Student: The target is a DUF4279 domain-containing protein from Burkholderiales: MSESGSDRDFVSSVGLIITGAQLRPDEVTATLGMEPDECWRRGDSKRVGAELHEWGGWKKRLQRRDDRDPFSLELRLWADLLKGKVTELRCLRDAGCNLTLDCFISISGAALVEINPELQRDLSTLGIDLSFAIWASTDAG

The starting binder is an antibody Fv: VH: QVQLVQSGAEVKKPGASVKVSCKAFGYTFTSRNIHWVRQAPGQGLEWVGWINPKSGETNYAQKFQGRVTMTRDTSISTAYMELSRLRSDDTAVYYCARTGLPVFAFDIWGQGTMVTVSS VL: DIQMTQSPSSVSASVGDRVTIACRASESIIYALNWYQQRPGKAPQLLIYAADFLEWGVPSRFSGSGSGTDFTLTINSLQPEDFATYYCQQPYSSTYTFGGGTKLEIK

Predicted complex (target, then binder):
Amino acid sequence: MSESGSDRDFVSSVGLIITGAQLRPDEVTATLGMEPDECWRRGDSKRVGAELHEWGGWKKRLQRRDDRDPFSLELRLWADLLKGKVTELRCLRDAGCNLTLDCFISISGAALVEINPELQRDLSTLGIDLSFAIWASTDAG
Amino acid sequence: QVQLVQSGAEVKKPGASVKVSCKAFGYTFTSRNIHWVRQAPGQGLEWVGWINPKSGETNYAQKFQGRVTMTRDTSISTAYMELSRLRSDDTAVYYCARTGLPVFAFDIWGQGTMVTVSS
Amino acid sequence: DIQMTQSPSSVSASVGDRVTIACRASESIIYALNWYQQRPGKAPQLLIYAADFLEWGVPSRFSGSGSGTDFTLTINSLQPEDFATYYCQQPYSSTYTFGGGTKLEIK
Repeated sequence: MSESGSDRDFVSSVGLIITGAQLRPDEVTATLGMEPDECWRRGDSKRVGAELHEWGGWKKRLQRRDDRDPFSLELRLWADLLKGKVTELRCLRDAGCNLTLDCFISISGAALVEINPELQRDLSTLGIDLSFAIWASTDAG
Repeated sequence: QVQLVQSGAEVKKPGASVKVSCKAFGYTFTSRNIHWVRQAPGQGLEWVGWINPKSGETNYAQKFQGRVTMTRDTSISTAYMELSRLRSDDTAVYYCARTGLPVFAFDIWGQGTMVTVSS
Repeated sequence: DIQMTQSPSSVSASVGDRVTIACRASESIIYALNWYQQRPGKAPQLLIYAADFLEWGVPSRFSGSGSGTDFTLTINSLQPEDFATYYCQQPYSSTYTFGGGTKLEIK
């Protein structure tokens, strides 16, 4: 029986991030056939303050998933979604864009993350970097 | 049902101390940290600190260091925040809240305790 | 301490509108950003945790996005009960901080 609220050892989130000095968000959207959650061009003002974006950016996260799902399921969903877009992804890289699946993992102890060989091969075929941002706070007693 | 219930409103004079209580219901009190957050009238939220109810360890915002003491009594599932040497700008609603793991969001809040400091 | 800056400080909108509220951290907090709603006279309530996860019971018209230093809260098809003050908050460092708040008022 779980208590109410967030009673779990592991929270994760995976987003597709595309950056580039010459990145044009409209072109990325058209190329991938996907609307971003946020996007900007190099030199656009950041939302707060006077600072300017050093690179163009295009970010998308899949619809909210069950927070009890394994981390690898979200990677699997991205791999499946992008499977038919290998040529499009290569065109973006050739145009100077960097493509990353940005994996955020928050833990309050020890956790095991497994990525099976099939998933590894599929992600490698897409030519997308995996980046892990792991947060293990000491606030939990 | 999971909830945090706080002690009633307090009126204090400058220089006095106040001790606010926060009693937990419906979950294992020692499993989650308790945070204290205050809000002066018409103002935003300000973090005061936390206590680990299992160990008794505390961490306070620098602004309150030396004036705030957080304690707990695990036998009655109750956390306490005591603020000493009160000033008029300590007038605020004081909330307790518990953290959810692993993301440390405040998923359950107490109803708030109004503390008024006036001459 | 990590400074959290919200923009705008207030916004007027009509029922049915789409509203976007921004929050910026003075240094990267990765995805460690929470959003709270506070209705007048009430305690704050958690809306979104870890930048874009909806808390249980939160309507799907709410969404969060962002990472690093720049984050947004979006409310699609604004409802009467959404007129409240919204706060971002970082639990990334040992000293938690809140944004200054954004008051959403009915036009």

How does it sit?

Tutor: All structures and changes in binding here are calculated rather than measured. With each chain numbered sequentially, light-chain Ile30, Tyr31 and Ala32 lie across the target strands bearing Phe104 and Trp135. Heavy-chain CDR-H3 rests alongside, by target Val11 and Ser106, while the light-chain framework reaches the target loop around Arg47.

Student: What about heavy-chain V103M with light-chain Y92S?

Tutor: The valine touches target Val11, and the tyrosine target Trp135. The variant comes out behind in the prediction, with no reliable pose. Lost aromatic packing or crowding by methionine could be responsible.

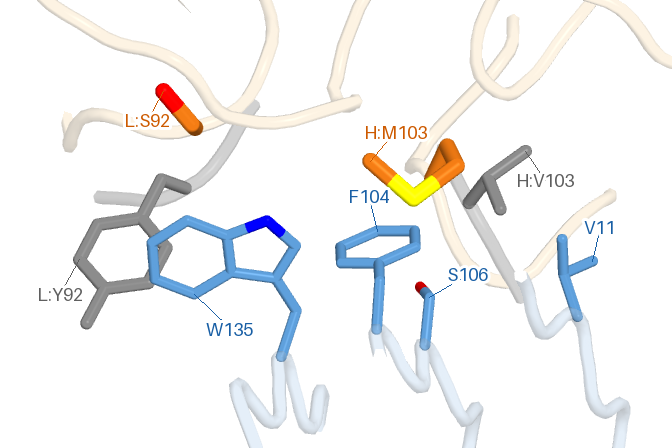
Heavy-chain V103M and light-chain Y92S near target Val11 and Trp135, with old side chains gray, new ones orange and target residues blue. Each close-up shows one of several predicted models, with close polar atoms joined by dashes; the description keeps to bonds found in a majority of the models.

Student: And heavy-chain G100T with light-chain A32V?

Tutor: The glycine has no steady contact; the alanine rests on target Trp135. Predicted affinity is higher, making this the running best. Threonine grazes target Ser6, while valine reaches both target Phe104 and Trp135. Fuller hydrophobic packing may help, though neither change is isolated.

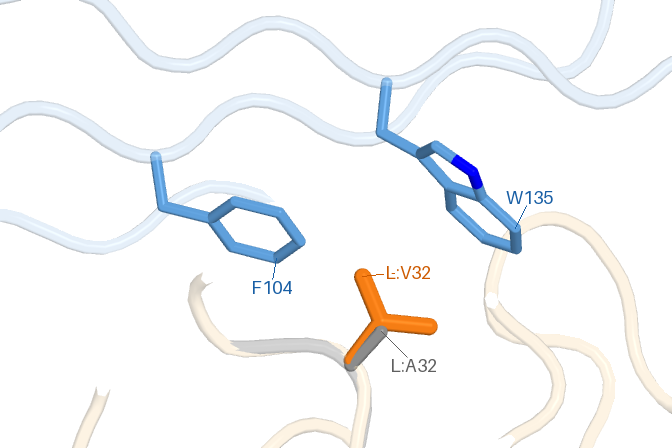
Light-chain A32V beside target Phe104 and Trp135.

Student: How do heavy-chain N33Y and light-chain D52N fare?

Tutor: In the running best, heavy-chain Asn33 brushes target Ala140, and light-chain Asp52 forms a salt bridge with target Arg61. The calculation strongly disfavors the pair and gives no dependable pose. Neutralizing the bridge and adding a bulky ring are both plausible costs.

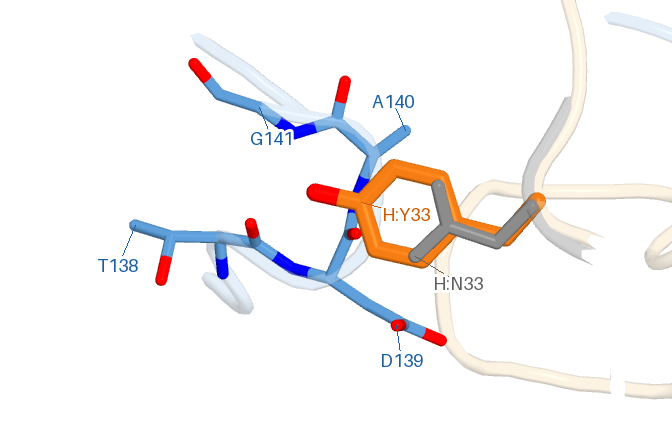
Heavy-chain N33Y overlaid on the earlier pose, near target Asp139 and Ala140.

Student: What does light-chain D52E do?

Tutor: It lengthens the acid paired with target Arg61, and is inferior by the score. Glutamate keeps the bridge, lies against that arginine and hydrogen-bonds to target Ser13, so the contacts don't explain the loss.

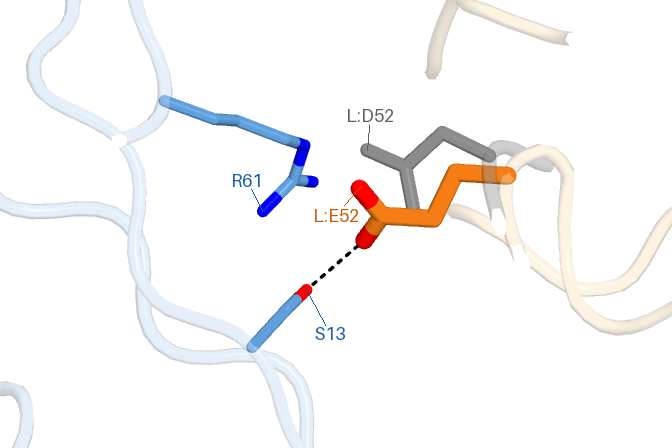
Light-chain D52E with target Ser13 and Arg61.

Student: And heavy-chain T28K?

Tutor: This CDR-H1 threonine makes no lasting target contact. Predicted affinity is about the same, and the change is not kept. Lysine finds no partner either, which probably explains why.

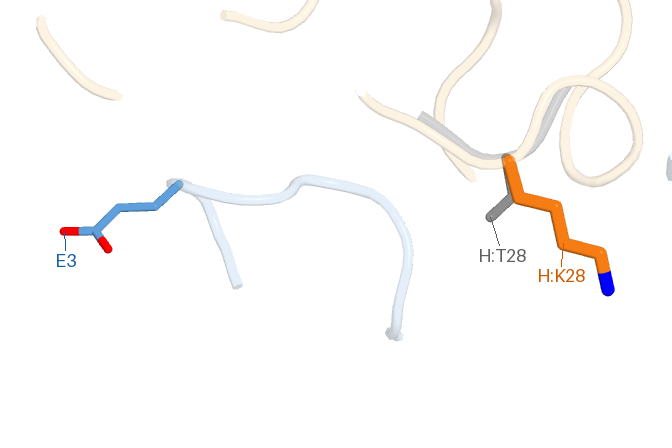
Heavy-chain T28K shown with target Glu3.

Student: What of heavy-chain S31H and N52L?

Tutor: The serine has no steady partner, and the asparagine just reaches target Ala140. The variant falls far behind in the prediction and cannot be placed with confidence. Such sparse original contacts leave the drop unexplained.

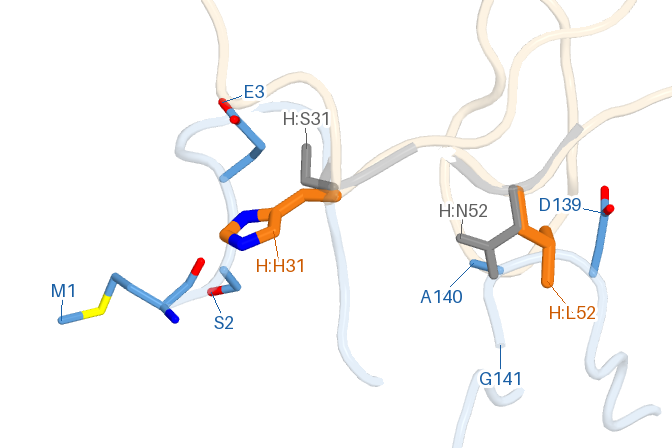
Heavy-chain S31H and N52L overlaid on the earlier pose, with target Glu3 and Ala140.

Student: Suppose we take light-chain I30F and V32I?

Tutor: Light-chain Ile30 sits against target Phe104 and Ala133, and light-chain Val32 against target Phe104 and Trp135. Predicted affinity is much lower, with no trustworthy pose. Both replacements are hydrophobic but larger, suggesting an overfilled patch.

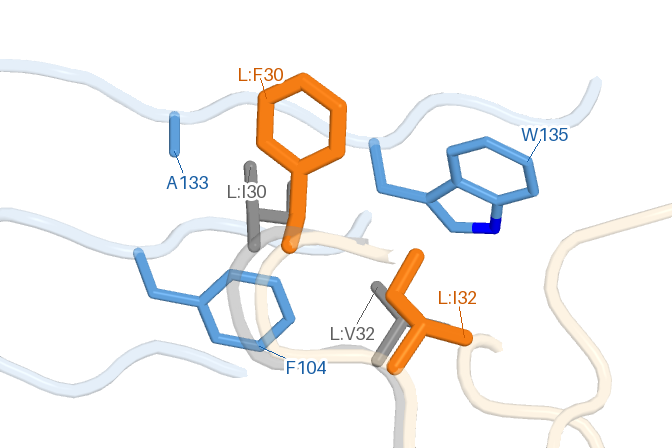
Light-chain I30F and V32I by target Phe104, Ala133 and Trp135.

Student: How about heavy-chain Y27W with P102L?

Tutor: The tyrosine lacks steady contacts. The proline nestles among target Arg8, Phe10, Val11 and Ser106 through Ser108, its backbone hydrogen-bonding to Ser106. The pair is far inferior by the score, and its placement is uncertain. Proline's ring may hold CDR-H3 in a fitting shape, although the tryptophan could also matter.

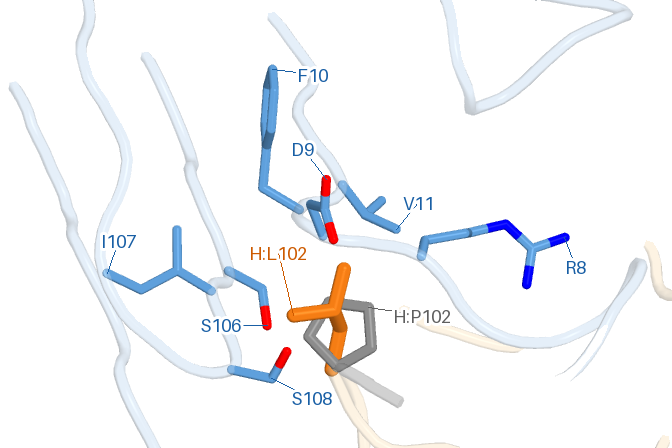
Heavy-chain P102L overlaid on the earlier pose, among target Phe10, Val11 and Ser106.

Student: And light-chain V32W alone?

Tutor: The valine contacts target Phe104 and Trp135. Tryptophan is heavily disfavored by the calculation, and no clear pose emerges. The space beside those rings probably accommodates only a small side chain.

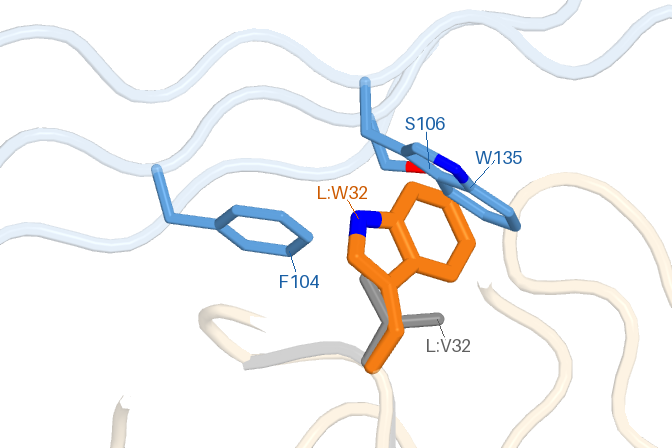
Light-chain V32W overlaid on the earlier pose, beside target Phe104 and Trp135.

Student: What happens with heavy-chain L101M and light-chain W56S?

Tutor: The leucine shares a backbone hydrogen bond with target Arg8; the tryptophan has no stable contact. This comes out ahead in the prediction, and both changes carry forward. Methionine retains that bond, adds one from its backbone to target Asp7, and touches target Ser108 and Ala140. Serine skims target Glu3 through Gly5, while light-chain Tyr49 gains target Gly5 and heavy-chain Thr100 gains target Asp7. Together, the changes may let the target's N-terminal loop settle closer.

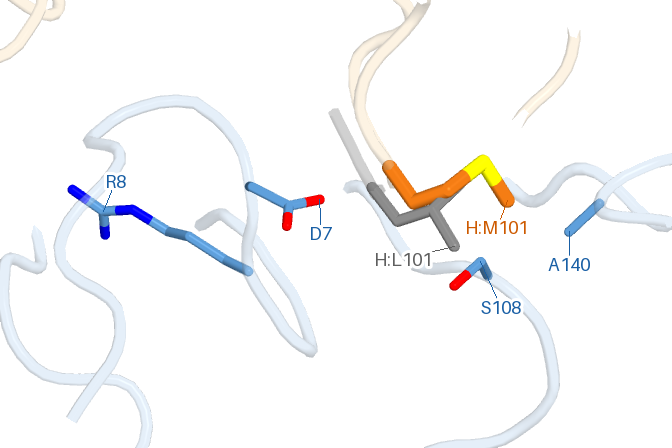
Heavy-chain L101M with target Asp7, Arg8, Ser108 and Ala140.

Student: What about heavy-chain N33Y with light-chain I30F?

Tutor: The asparagine now grazes target Asp139, and the isoleucine meets target Phe104, Ala133 and Trp135. Predicted affinity is far lower, without a reliable pose. Either ring might crowd its site, but neither change appears alone.

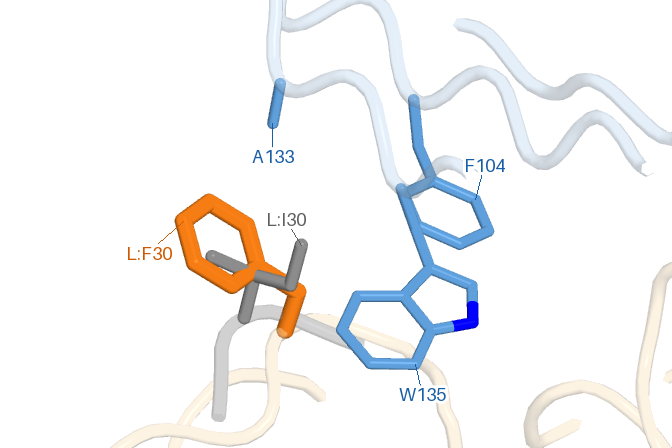
Light-chain I30F near target Phe104, Ala133 and Trp135.

Student: And heavy-chain F104K?

Tutor: This phenylalanine leans on target Trp135 and Ser137. The variant is superior by the score and becomes the running best. Lysine still touches target Trp135 and forms a salt bridge with target Asp139, so its hydrocarbon stem and charged tip seem to suit this mixed surface. Heavy-chain Asn33 and Thr99 gain packing with target Gly141, and heavy-chain Asp107 bonds to target Ser4, though heavy-chain Pro102 loses its hydrogen bond.

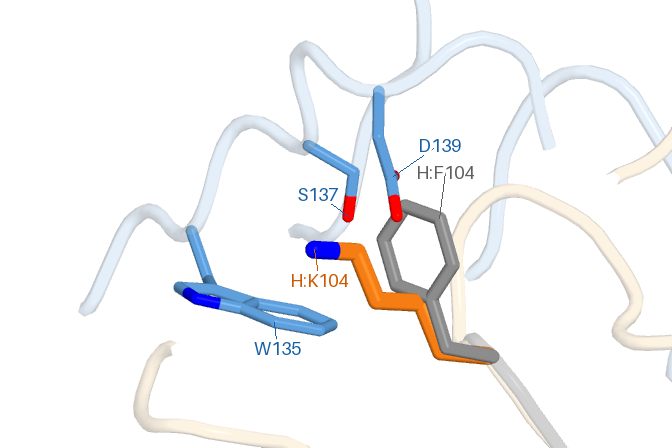
Heavy-chain F104K beside target Trp135, Ser137 and Asp139.

Student: How does heavy-chain N33F do with light-chain F53E?

Tutor: The asparagine now hydrogen-bonds to the backbone of target Gly141, and light-chain Phe53 covers target Val11 through Ser13. The calculation sharply disfavors the variant, leaving its pose unresolved. A ring cannot supply asparagine's side-chain bond, and glutamate puts charge beside a hydrophobic valine; either could hurt.

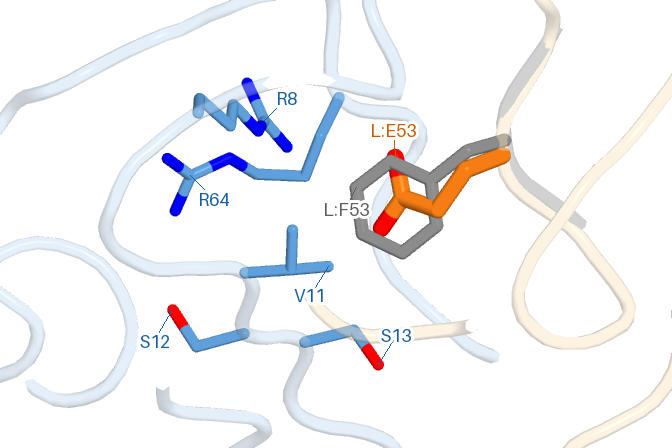
Light-chain F53E overlaid on the earlier pose, near target Val11, Ser12 and Ser13.

Student: What about heavy-chain M101R with light-chain Y31K?

Tutor: The methionine's backbone bonds to target Asp7 and Arg8, and it touches target Ser137 and Gly141. The tyrosine hydrogen-bonds to target Arg61 and Asp102 and lies against target Phe104. The pair comes out behind in the prediction. Arginine only brushes target Arg8 and Ser108. The new lysine keeps target Phe104 and bonds to target Ser13, but sits near the positive target Arg61. Repulsion may contribute, as may heavy-chain Lys104 losing its salt bridge.

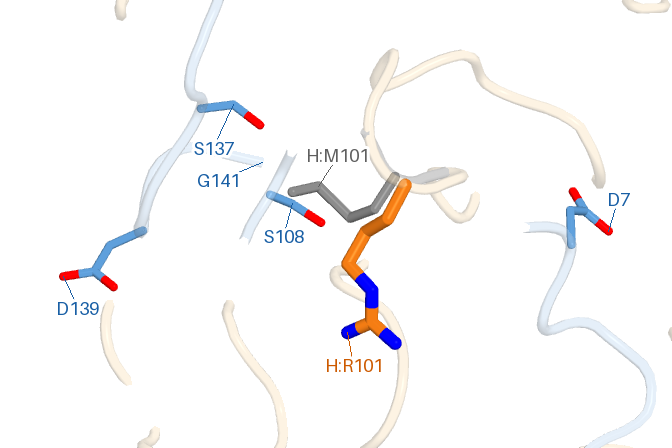
Heavy-chain M101R with target Asp7, Ser108 and Asp139.

Student: And heavy-chain M101K with light-chain F53N?

Tutor: The methionine holds those same contacts, and the phenylalanine spans target Val11 through Ser13. Predicted affinity is lower. Lysine preserves the backbone bonds, but asparagine turns to target Arg64, and heavy-chain Lys104 loses both its Trp135 packing and its Asp139 bridge on the target. New hydrogen bonds elsewhere apparently don't compensate.

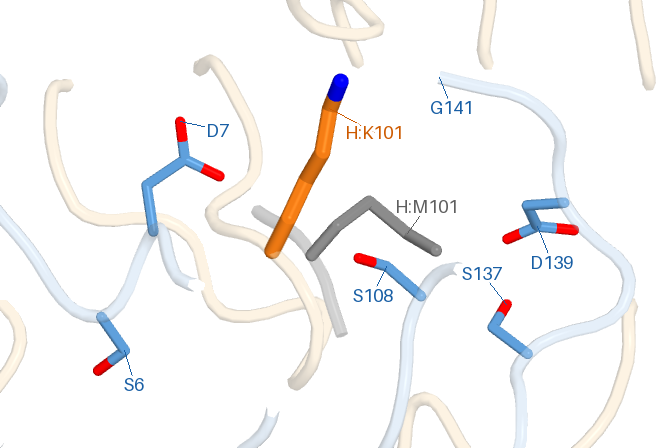
Heavy-chain M101K with target Asp7, Asp139 and Gly141.

Student: What does light-chain Y31T do alone?

Tutor: It replaces the tyrosine engaging target Arg61, Asp102 and Phe104. The variant is far inferior by the score. Threonine merely grazes target Phe104; although it has a hydroxyl, it is probably too short to reach the polar pair.

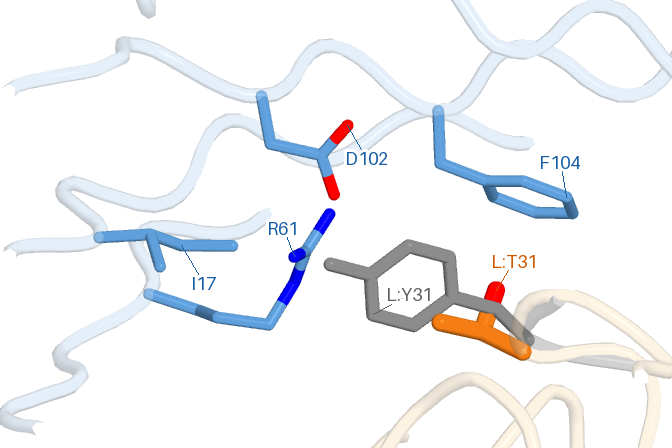
Light-chain Y31T near target Arg61, Asp102 and Phe104.

Student: Which design is best overall?

Tutor: The one carrying heavy-chain G100T, L101M and F104K with light-chain A32V and W56S. Its predicted affinity is much higher than the start's, and its interface is modelled with moderate confidence.

Its sequence is: VH: QVQLVQSGAEVKKPGASVKVSCKAFGYTFTSRNIHWVRQAPGQGLEWVGWINPKSGETNYAQKFQGRVTMTRDTSISTAYMELSRLRSDDTAVYYCARTTMPVKAFDIWGQGTMVTVSS VL: DIQMTQSPSSVSASVGDRVTIACRASESIIYVLNWYQQRPGKAPQLLIYAADFLESGVPSRFSGSGSGTDFTLTINSLQPEDFATYYCQQPYSSTYTFGGGTKLEIK

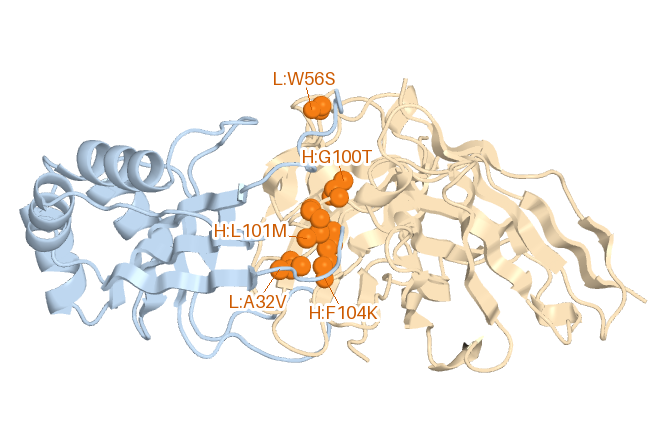
The final complex, with the target pale blue, the binder pale orange and side chains differing from the start as orange spheres.

Student: So what does this target want from a binder?

Tutor: The predictions favor closely fitted hydrophobic cover for target Phe104 and Trp135, from light-chain Ile30, Val32 and Tyr92. At the polar edge, they favor light-chain Tyr31, whose ring carries a hydroxyl out to target Arg61 and Asp102, and the short acid of light-chain Asp52. Heavy-chain Lys104 supplies both packing and a positive charge for target Asp139.

With less certainty, because the changes come in pairs, they favor heavy-chain Pro102 and Val103 and aromatic light-chain Phe53 around target Val11, plus heavy-chain Thr100, uncharged heavy-chain Met101 and small light-chain Ser56 along the target's N-terminal loop.

They argue most directly against tryptophan at light-chain 32, a short side chain at light-chain 31 and a longer acid at light-chain 52. Rings at light-chain 30 or heavy-chain 33, and positive charge at heavy-chain 101, are probably best avoided too.